A surface rich in glutamine poses an awkward chemical problem: its amide groups are well served by water, so a binder that covers them must offer hydrogen bonds or close packing in exchange. The site here, on the cytotoxic translational repressor of a toxin-antitoxin stability system from Nostocales, mixed glutamines with charged and hydrophobic residues across a helical face and a neighboring strand.

Target sequence: MSYQVQVLSTAVQQIERLNSQVQQQVMKKLEDLASNPIPEGARNLAVGENLYLVVINEYRIVYHIQEQDLLITVTKVAHSQDY

Starting antibody Fv: VH: EVQLQESGPSLVKPSQTLSLTCSVTGDTSTAVRWSWIRKFPGNKLEYMGYILLSGNTDYHPSLKSRISITRDTSKNQHYLQLSSVTTEDTATYYCANLMTFYWGEGTLVTVSA VL: DIVLTQSPATLSVTPGDSVSLSCRASQSVDDLLHWYQQKSHESPRLLIKYATTLQSGIPSRFSGSGSGTDFTLSINSVETEDFGMYFCQQGYSDLRTFGGGTKLEIK

A model of the two together, with the target as the first chain:
């Protein structure tokens, strides 16, 4: 079973400001997270709150995992320079 | 699960404006952009353009002078307008999200006198 | 614009044959190259995404390879339901582009 992925509206706005190839790479990463929510290289940002970060080139995706609901919520997508 | 459905007239006269609606249902929380594509007789596909959630657009250079893509977020609808049509605009028109790989069923629009 | 050149334009085969369809990009598109099948009066059906990833529900006789500029769709042991048009599409540039298509037809 895979996770459902939701993206907060503020994170959608962040994604649409990226150039096209990065937008597509973000969508690919979100597909991968649905089947593997904590891949190699993912960092736990807040123990006990299930908040994680993964990196794509110069960009970071911050997301929350609700294991009981099989739900991933993407809260932020930002250039590493803006972090 | 996302569903897209095109609607609009199937016959348009030369020099008129072709107007189509894409209605989107289901989970759109990952949608960033919506696209229009057409397939000509002879099975050639043309990417016409896209609209972002912000309302920003970009269009195929050959269509820029006569295409408009707009949206109504409250209705989950996106619209295509193509002005000054000729018989060469006869095609099946699709709306799609090419980042998540959802396509509408397509609607054939014939431009004929 | 990124031009995608598909070859051959037409491939005539007997069921059971194995075939390869080529898509060549005018510049690198990384792995952001997708393959679709389209039969008459149907919407395009995604087969392979990101050059090599088989879409859920697609038979394993389909596979994709390549990166950058040269991409291949392979069909191992063509079945009668596989005849139709095949398109590649790049997801790299803001304005997407499609290849000219390969028609797979019965010999």
């Amino acid at each position: 079973m895979s996770y459902q992925v939701q993206v907060l509206s503020t994170a959608v706005q962040q994604i649409e400001r990226l150039n096209s190839q990065v937008q597509q790479q973000v969508m690919k990463k979100l597909e991968d997270l649905a089947s593997n929510p904590i891949p190699e290289g993912a960092r736990n940002l807040a123990v006990g709150e299930n908040l994680y970060l993964v990196v794509i080139n110069e960009y970071r995706i911050v997301y929350h995992i609700q294991e009981q609901d099989l739900l991933i919520t993407v809260t932020k997508v930002a250039h590493s320079q803006d972090y | 699960e996302v569903q897209l459905q095109e609607s609009g007239p199937s016959l348009v006269k030369p020099s008129q404006t072709l107007s189509l609606t894409c209605s989107v249902t289901g989970d759109t929380s990952t949608a960033v952009r919506w696209s229009w594509i057409r397939k000509f007789p002879g099975n050639k596909l043309e990417y016409m353009g896209y609209i972002l959630l912000s309302g920003n657009t970009d269009y195929h250079p050959s269509l820029k002078s006569r295409i408009s893509i707009t949206r109504d977020t409250s209705k989950n609808q996106h619209y295509l307008q193509l002005s000054s049509v000729t018989t060469e605009d006869t095609a099946t028109y699709y709306c799609a999200n090419l980042m998540t790989f959802y396509w509408g069923e397509g609607t054939l629009v014939t431009v004929s006198a | 614009d990124i031009v995608l050149t598909q070859s051959p334009a037409t491939l005539s085969v007997t069921p059971g044959d194995s075939v390869s369809l080529s898509c060549r990009a005018s510049q690198s598109v990384d792995d952001l190259l997708h393959w679709y099948q389209q039969k008459s009066h149907e919407s395009p059906r995604l087969l392979i995404k990101y050059a090599t990833t088989l879409q859920s529900g697609i038979p394993s006789r389909f596979s994709g390879s390549g990166s950058g500029t040269d991409f291949t769709l392979s069909i191992n042991s063509v079945e009668t339901e596989d005849f139709g048009m095949y398109f590649c599409q790049q997801g790299y540039s803001d304005l997407r582009t499609f290849g000219g298509g390969t028609k797979l037809e019965i010999k």

All structures and binding outcomes here came from computed predictions, with nothing measured. Numbering runs sequentially along each chain, and antibody residues are marked heavy or light. Each candidate was made from, and compared with, the best design so far, called the parent.

Heavy L98→F + light S93→P was predicted to bind far worse. In the parent, heavy L98 in CDR-H3 grazed target Q24, and the light S93 backbone in CDR-L3 hydrogen-bonded to target S20. The candidate could not be placed reliably on the target. Proline restricts the backbone and phenylalanine adds bulk, so either might have disturbed its loop.

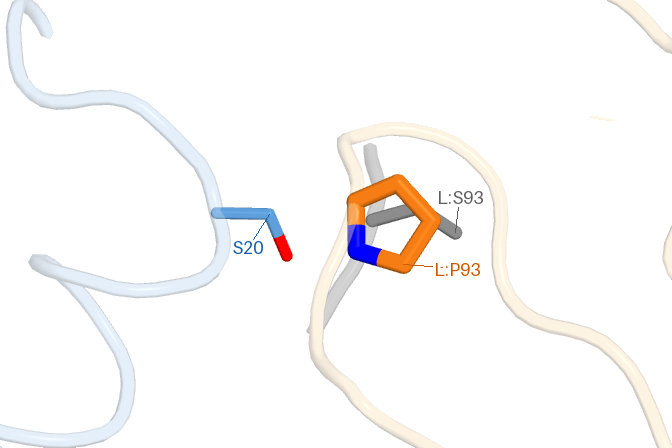
Light S93→P near target S20, with the old side chain gray, the new one orange and the target blue. Throughout, dashed lines are the polar contacts of just the one model drawn; the description keeps to bonds found in a majority of the models.

Heavy S29→L + light L32→I was predicted to be harmful. Heavy S29 in CDR-H1 had rested against target Q6, whereas leucine found no lasting partner. The light-chain isoleucine preserved packing with target Q21 and Q24. Elsewhere, heavy S54 lost a hydrogen bond to target E16, while the light G91 backbone gained one to target S20.

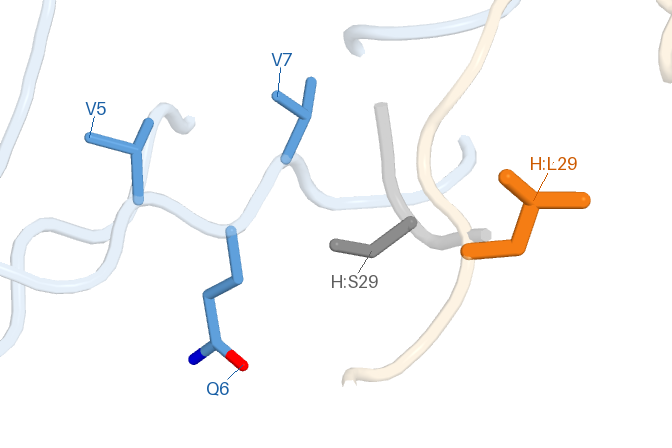
Heavy S29→L beside target V5, Q6 and V7.

With heavy S54→D + heavy T100→S, the antibody was predicted to bind worse. Heavy S54 in CDR-H2 had hydrogen-bonded to target E16 through backbone and side chain. Aspartate replaced those bonds with a negative charge near the glutamate, making repulsion a likely cause. Heavy S100 only brushed target M27.

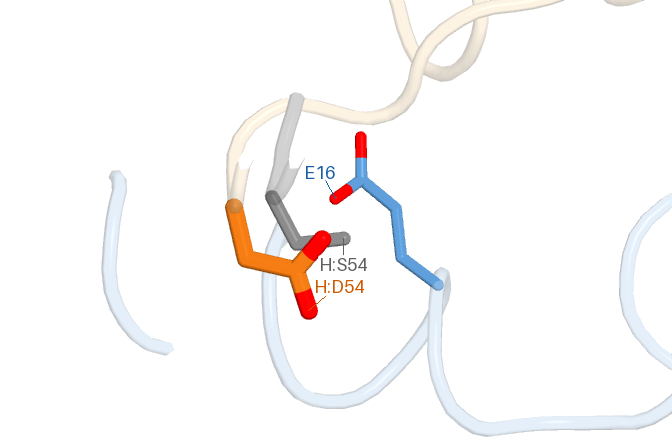
Heavy S54→D beside target E16.

Heavy S29→M + heavy L53→Y was predicted to be harmless, without improving on the parent. Heavy position 29 shifted its packing from target Q6 to V5. The tyrosine kept leucine's contact with target V12 and backbone bond to E16, and also reached target S9 and Q13. Covering more surface brought no evident benefit, and the starting design remained the parent.

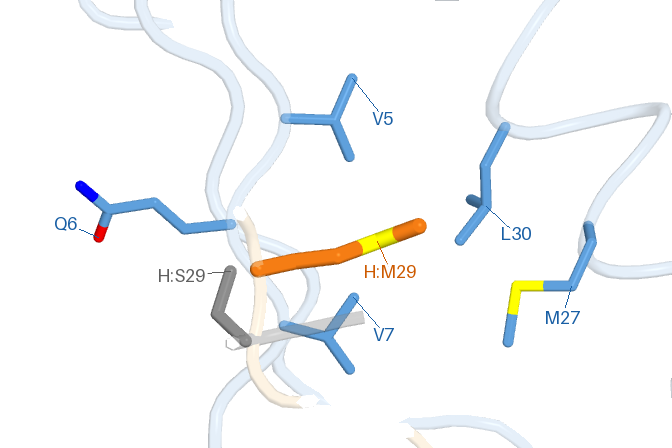
Heavy S29→M with target V5, Q6, V7, M27 and L30.

The candidate carrying light Y92→V + light R96→F, both in CDR-L3, was predicted to bind better. Valine retained the packing and backbone bond with target Q21 but dropped the bond to target S20. Phenylalanine only skimmed target S20 and Q24, to which arginine had hydrogen-bonded.

The surrounding network also changed. Hydrogen bonds formed from heavy R33 to target S20, the heavy L98 backbone to target Q24, and light D30 to target Q21, while heavy M99 and light Y50 lost theirs to target Q24. Sparing an arginine the cost of leaving water may have helped, though neither mutation was tested alone. Both were carried forward.

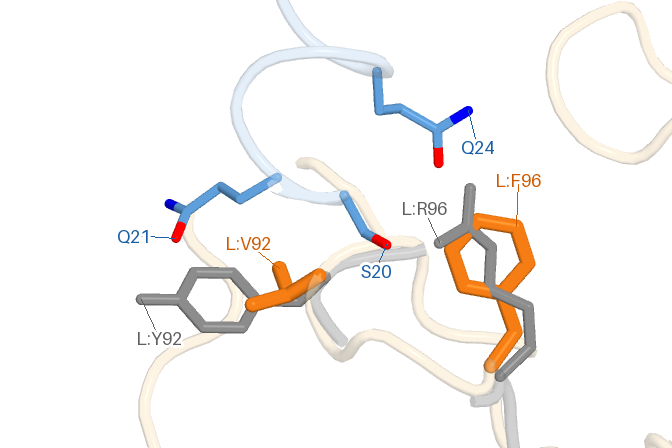
Light Y92→V + light R96→F around target S20, Q21 and Q24.

Light S93→Q + light D94→N was predicted to be harmful. Both positions went from faint contact with target S20 to hydrogen bonding with it, and heavy V32 reached target M27. However, light Y50 stopped packing against target Q24. The added bonds may have come at the expense of a better fit nearby.

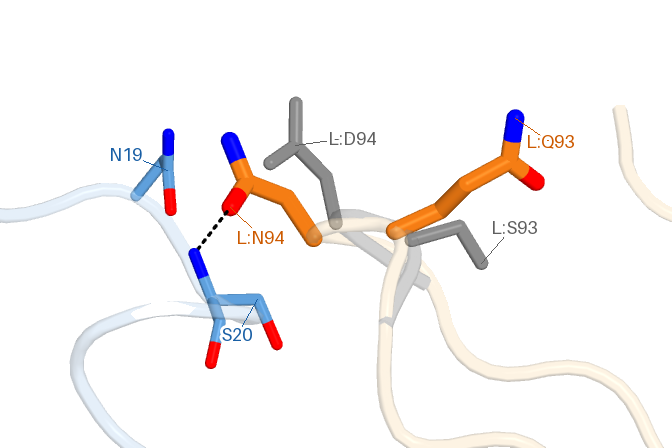
Light S93→Q + light D94→N near target N19 and S20.

Far worse binding was predicted for heavy R33→Q + light L32→Y. The arginine in CDR-H1 had bridged target S20 and Q23, but the shorter glutamine held only Q23. In CDR-L1, the tyrosine lay against target Q24 and Q25, where leucine had covered Q21 and Q24. The broken bridge, the bulkier ring or both could have been responsible.

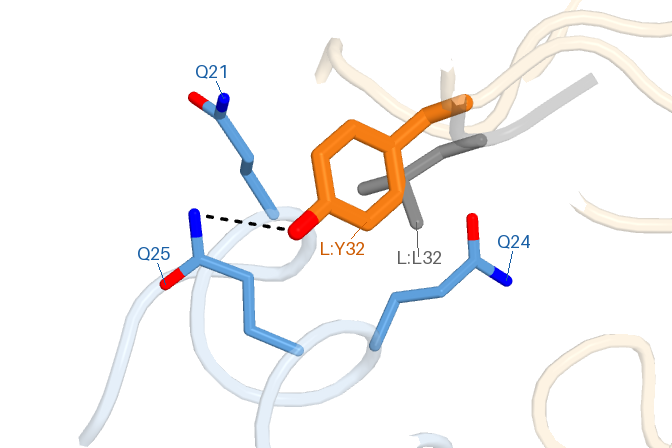
Light L32→Y among target Q21, Q24 and Q25.

Heavy D27→S + heavy S54→I was predicted to bind worse. Serine gave up the aspartate's hydrogen bond to target Q4. Isoleucine kept the backbone bond to target E16 but had no hydroxyl to offer it. New packing, by heavy I54 on target Q13 and heavy T30 on target V7, apparently did not repay those polar losses.

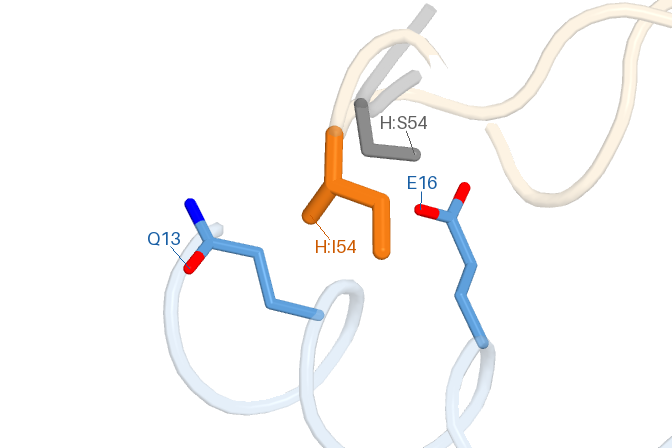
Heavy S54→I beside target Q13 and E16.

Heavy L53→E + light D30→E left predicted binding about the same and was not kept. The heavy-chain glutamate preserved leucine's packing on target V12 and backbone bond to E16, a reminder that charged side chains also have carbon stems. The longer light-chain acid hydrogen-bonded to target Q25 as well as Q21.

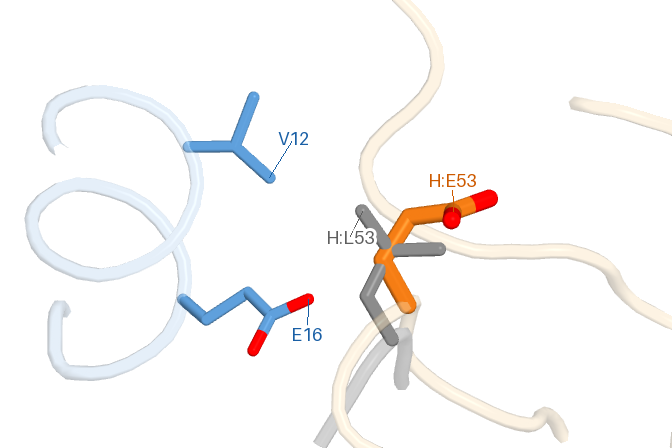
Heavy L53→E next to target V12 and E16.

Heavy T30→L + light K49→H was predicted to be harmless, and the parent stayed unchanged. Leucine turned a glancing contact with target V7 into packing. In the framework, histidine replaced lysine's salt bridge to target E31 with a hydrogen bond, while light Y50 gained a bond to the target K28 backbone. Gains and losses may have cancelled.

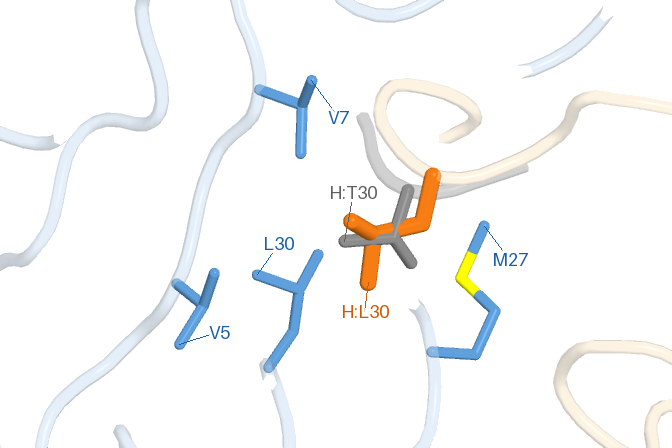
Heavy T30→L with target V5, V7, M27 and L30.

The pairing heavy A31→V + light Y50→S was predicted to be very harmful. Heavy A31 had scarcely met target V12, whereas light Y50 in CDR-L2 had lain across target Q24 and K28. No dependable arrangement of the complex emerged, so loss of the ring is plausible as a cause, but so is crowding by valine.

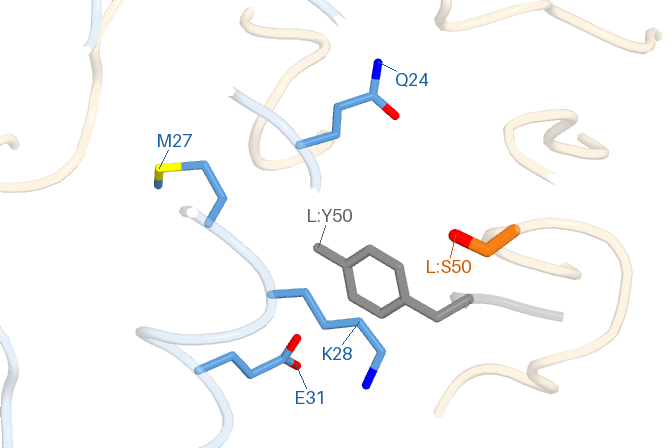
Light Y50→S near target Q24, M27, K28 and E31.

Heavy L52→F + light D94→Q was predicted to be helpful. The phenylalanine in CDR-H2 kept leucine's packing on target E16 and extended it to Q23. Light position 94 went from grazing target S20 to bonding with it through its backbone. Heavy S29 also gained a backbone-to-backbone bond with target V7, although heavy V32 drew away from target E16. The ring may have filled space that leucine left open, but the gain belonged to the pair, which entered the parent.

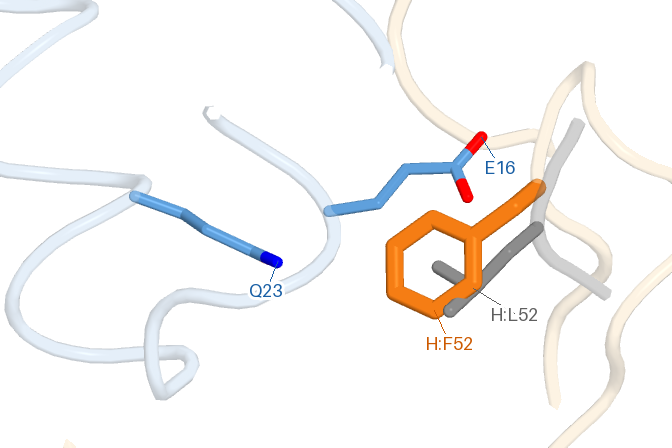
Heavy L52→F beside target E16 and Q23.

Heavy S29→A + light G91→K was predicted to bind far worse. Alanine still touched target Q6 but lost serine's hydrogen bonds to the backbone of target V5 and V7. Lysine pressed against target Q24, where glycine had taken almost no room. Heavy D27, V32 and R33 also lost contacts with target Q4, I15 and S20, respectively, suggesting a wider shift of the heavy chain.

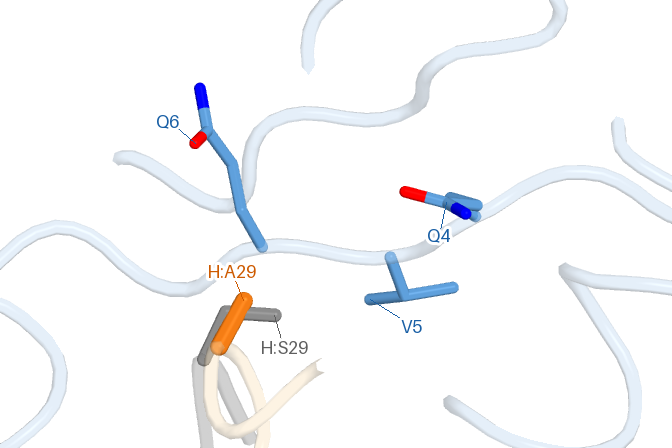
Heavy S29→A along target Q4, V5 and Q6.

Better binding was predicted for heavy M99→L + light D30→E. The leucine in CDR-H3 gave up methionine's contact with target M27, stayed against Q23 and Q24, and took over from heavy L98 in bonding to Q24 through the backbone. Light E30 hydrogen-bonded to target Q25 in addition to Q21, and light Y50 regained its bond to target Q24. The same glutamate had appeared in a neutral candidate, but with another partner and parent, so its share was unresolved. This candidate became the parent.

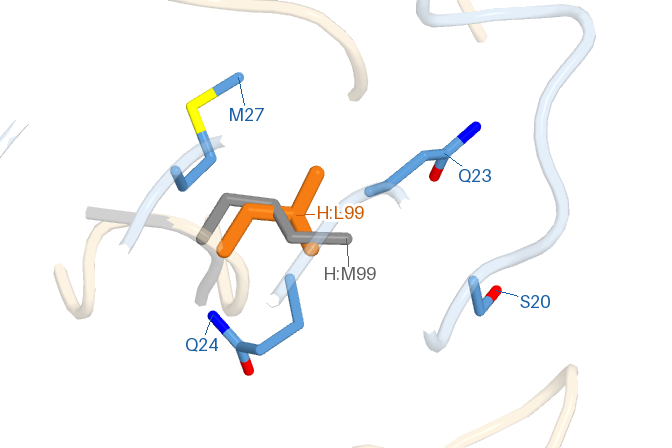
Heavy M99→L among target S20, Q23, Q24 and M27.

Heavy L98→F + light L32→F was predicted to be strongly harmful. Each ring made much the same contacts as its leucine, the heavy one grazing target Q24 and the light one covering Q24 and Q25. Yet heavy L99 and light Y50 lost hydrogen bonds to target Q24, as did light E30 to target Q25. Extra bulk probably displaced these neighbors.

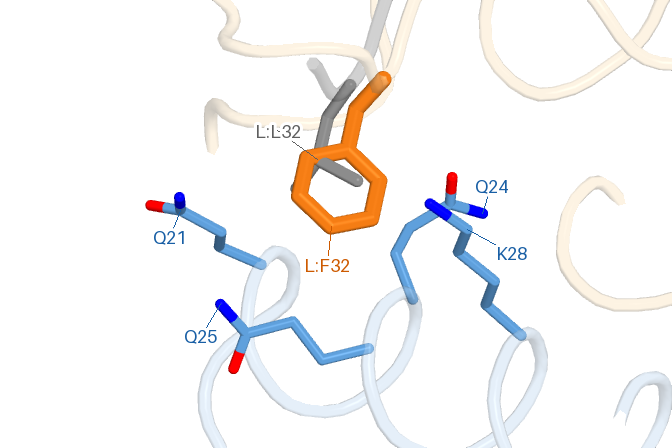
Light L32→F with target Q21, Q24, Q25 and K28.

The candidate with heavy L99→Q + light F96→G was predicted to bind worse. Glutamine kept the backbone bond to target Q24 but traded packing on Q23 and Q24 for a hydrogen bond to Q23. Glycine removed the ring that had settled against target S20, and heavy F52 lost contact with target Q23. New hydrogen bonds seemed a poor substitute for this packing.

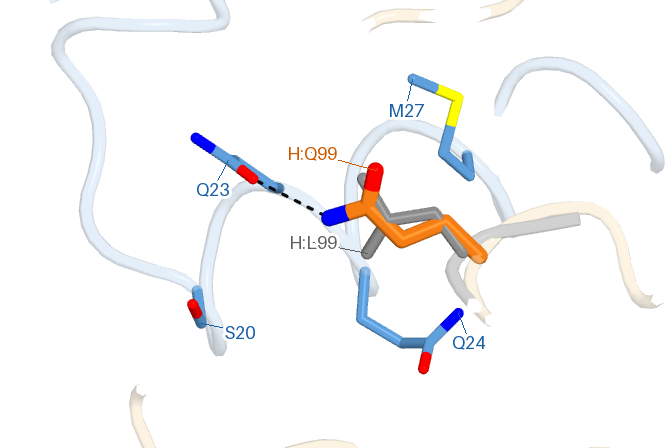
Heavy L99→Q near target S20, Q23, Q24 and M27.

For heavy L99→F + light Y50→G, the prediction was far worse binding. Phenylalanine reached target M27 but lost the backbone bond to Q24. Glycine abandoned tyrosine's hydrogen bond to target Q24 and its packing on Q24 and K28, and heavy S29 loosened from the target strand. Both removals of light Y50 had thus accompanied large losses, which implicated it without isolating it.

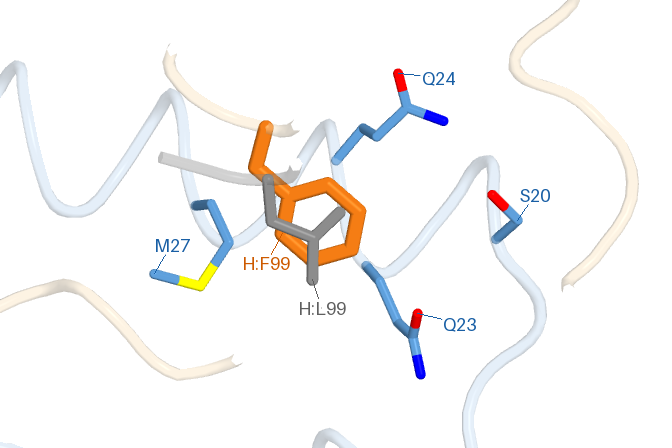
Heavy L99→F with target S20, Q23, Q24 and M27.

Heavy F52→W + heavy L53→I was predicted to be very harmful. Tryptophan added target I15 to the existing contacts with E16 and Q23, and isoleucine stayed on target V12. Although other contacts formed, heavy V32 lost target I15, heavy R33 its bond to target S20, and heavy L99 its packing on target Q23. The larger ring may have crowded out useful neighbors.

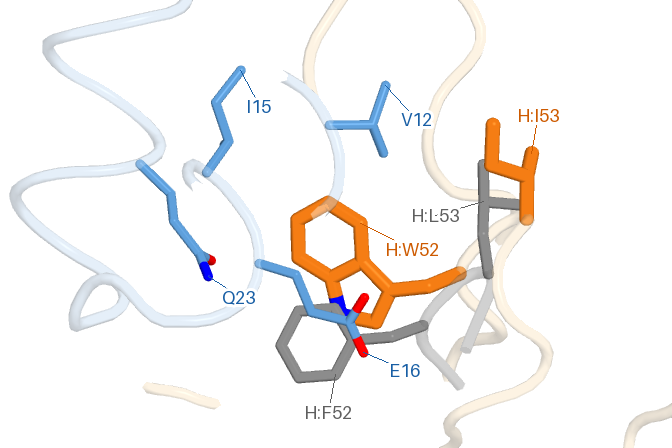
Heavy F52→W + heavy L53→I beside target V12, I15, E16 and Q23.

The best design overall combined heavy L52→F + heavy M99→L + light D30→E + light Y92→V + light D94→Q + light R96→F. It was predicted to bind far better than the start, with a confidently modelled interface.

Final sequence: VH: EVQLQESGPSLVKPSQTLSLTCSVTGDTSTAVRWSWIRKFPGNKLEYMGYIFLSGNTDYHPSLKSRISITRDTSKNQHYLQLSSVTTEDTATYYCANLLTFYWGEGTLVTVSA VL: DIVLTQSPATLSVTPGDSVSLSCRASQSVEDLLHWYQQKSHESPRLLIKYATTLQSGIPSRFSGSGSGTDFTLSINSVETEDFGMYFCQQGVSQLFTFGGGTKLEIK

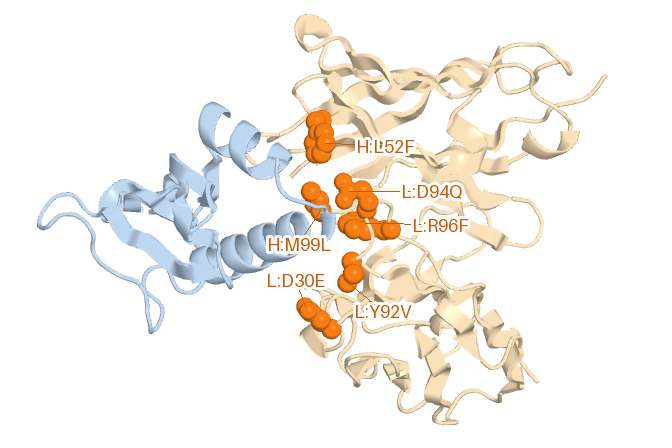
The whole final complex, with the target pale blue, the antibody pale orange and side chains that differ from the start as orange spheres.

The predictions favored close packing around target Q23 and Q24, from leucines at heavy 99 and light 32, phenylalanine at heavy 52 and tyrosine at light 50. Beside them, light V92 and F96 covered target Q21 and S20, while heavy R33 and light Q94 hydrogen-bonded to S20. The rim suited complementary polar groups: heavy D27 and S29 along the target strand, heavy S54 and N56 at target E16, light E30 at target Q21 and Q25, light D31 opposite target K28, and light K49 opposite target E31.

Because mutations came in pairs, these preferences remain inferences. The predictions argued against placing an acid at heavy 54, shortening heavy R33, stripping the rings from light 50 or 96, or adding bulk at heavy 98, light 32 or light 91, or beyond phenylalanine at heavy 52. They favored side chains just large enough to cover the target's glutamines while leaving neighboring hydrogen bonds within reach.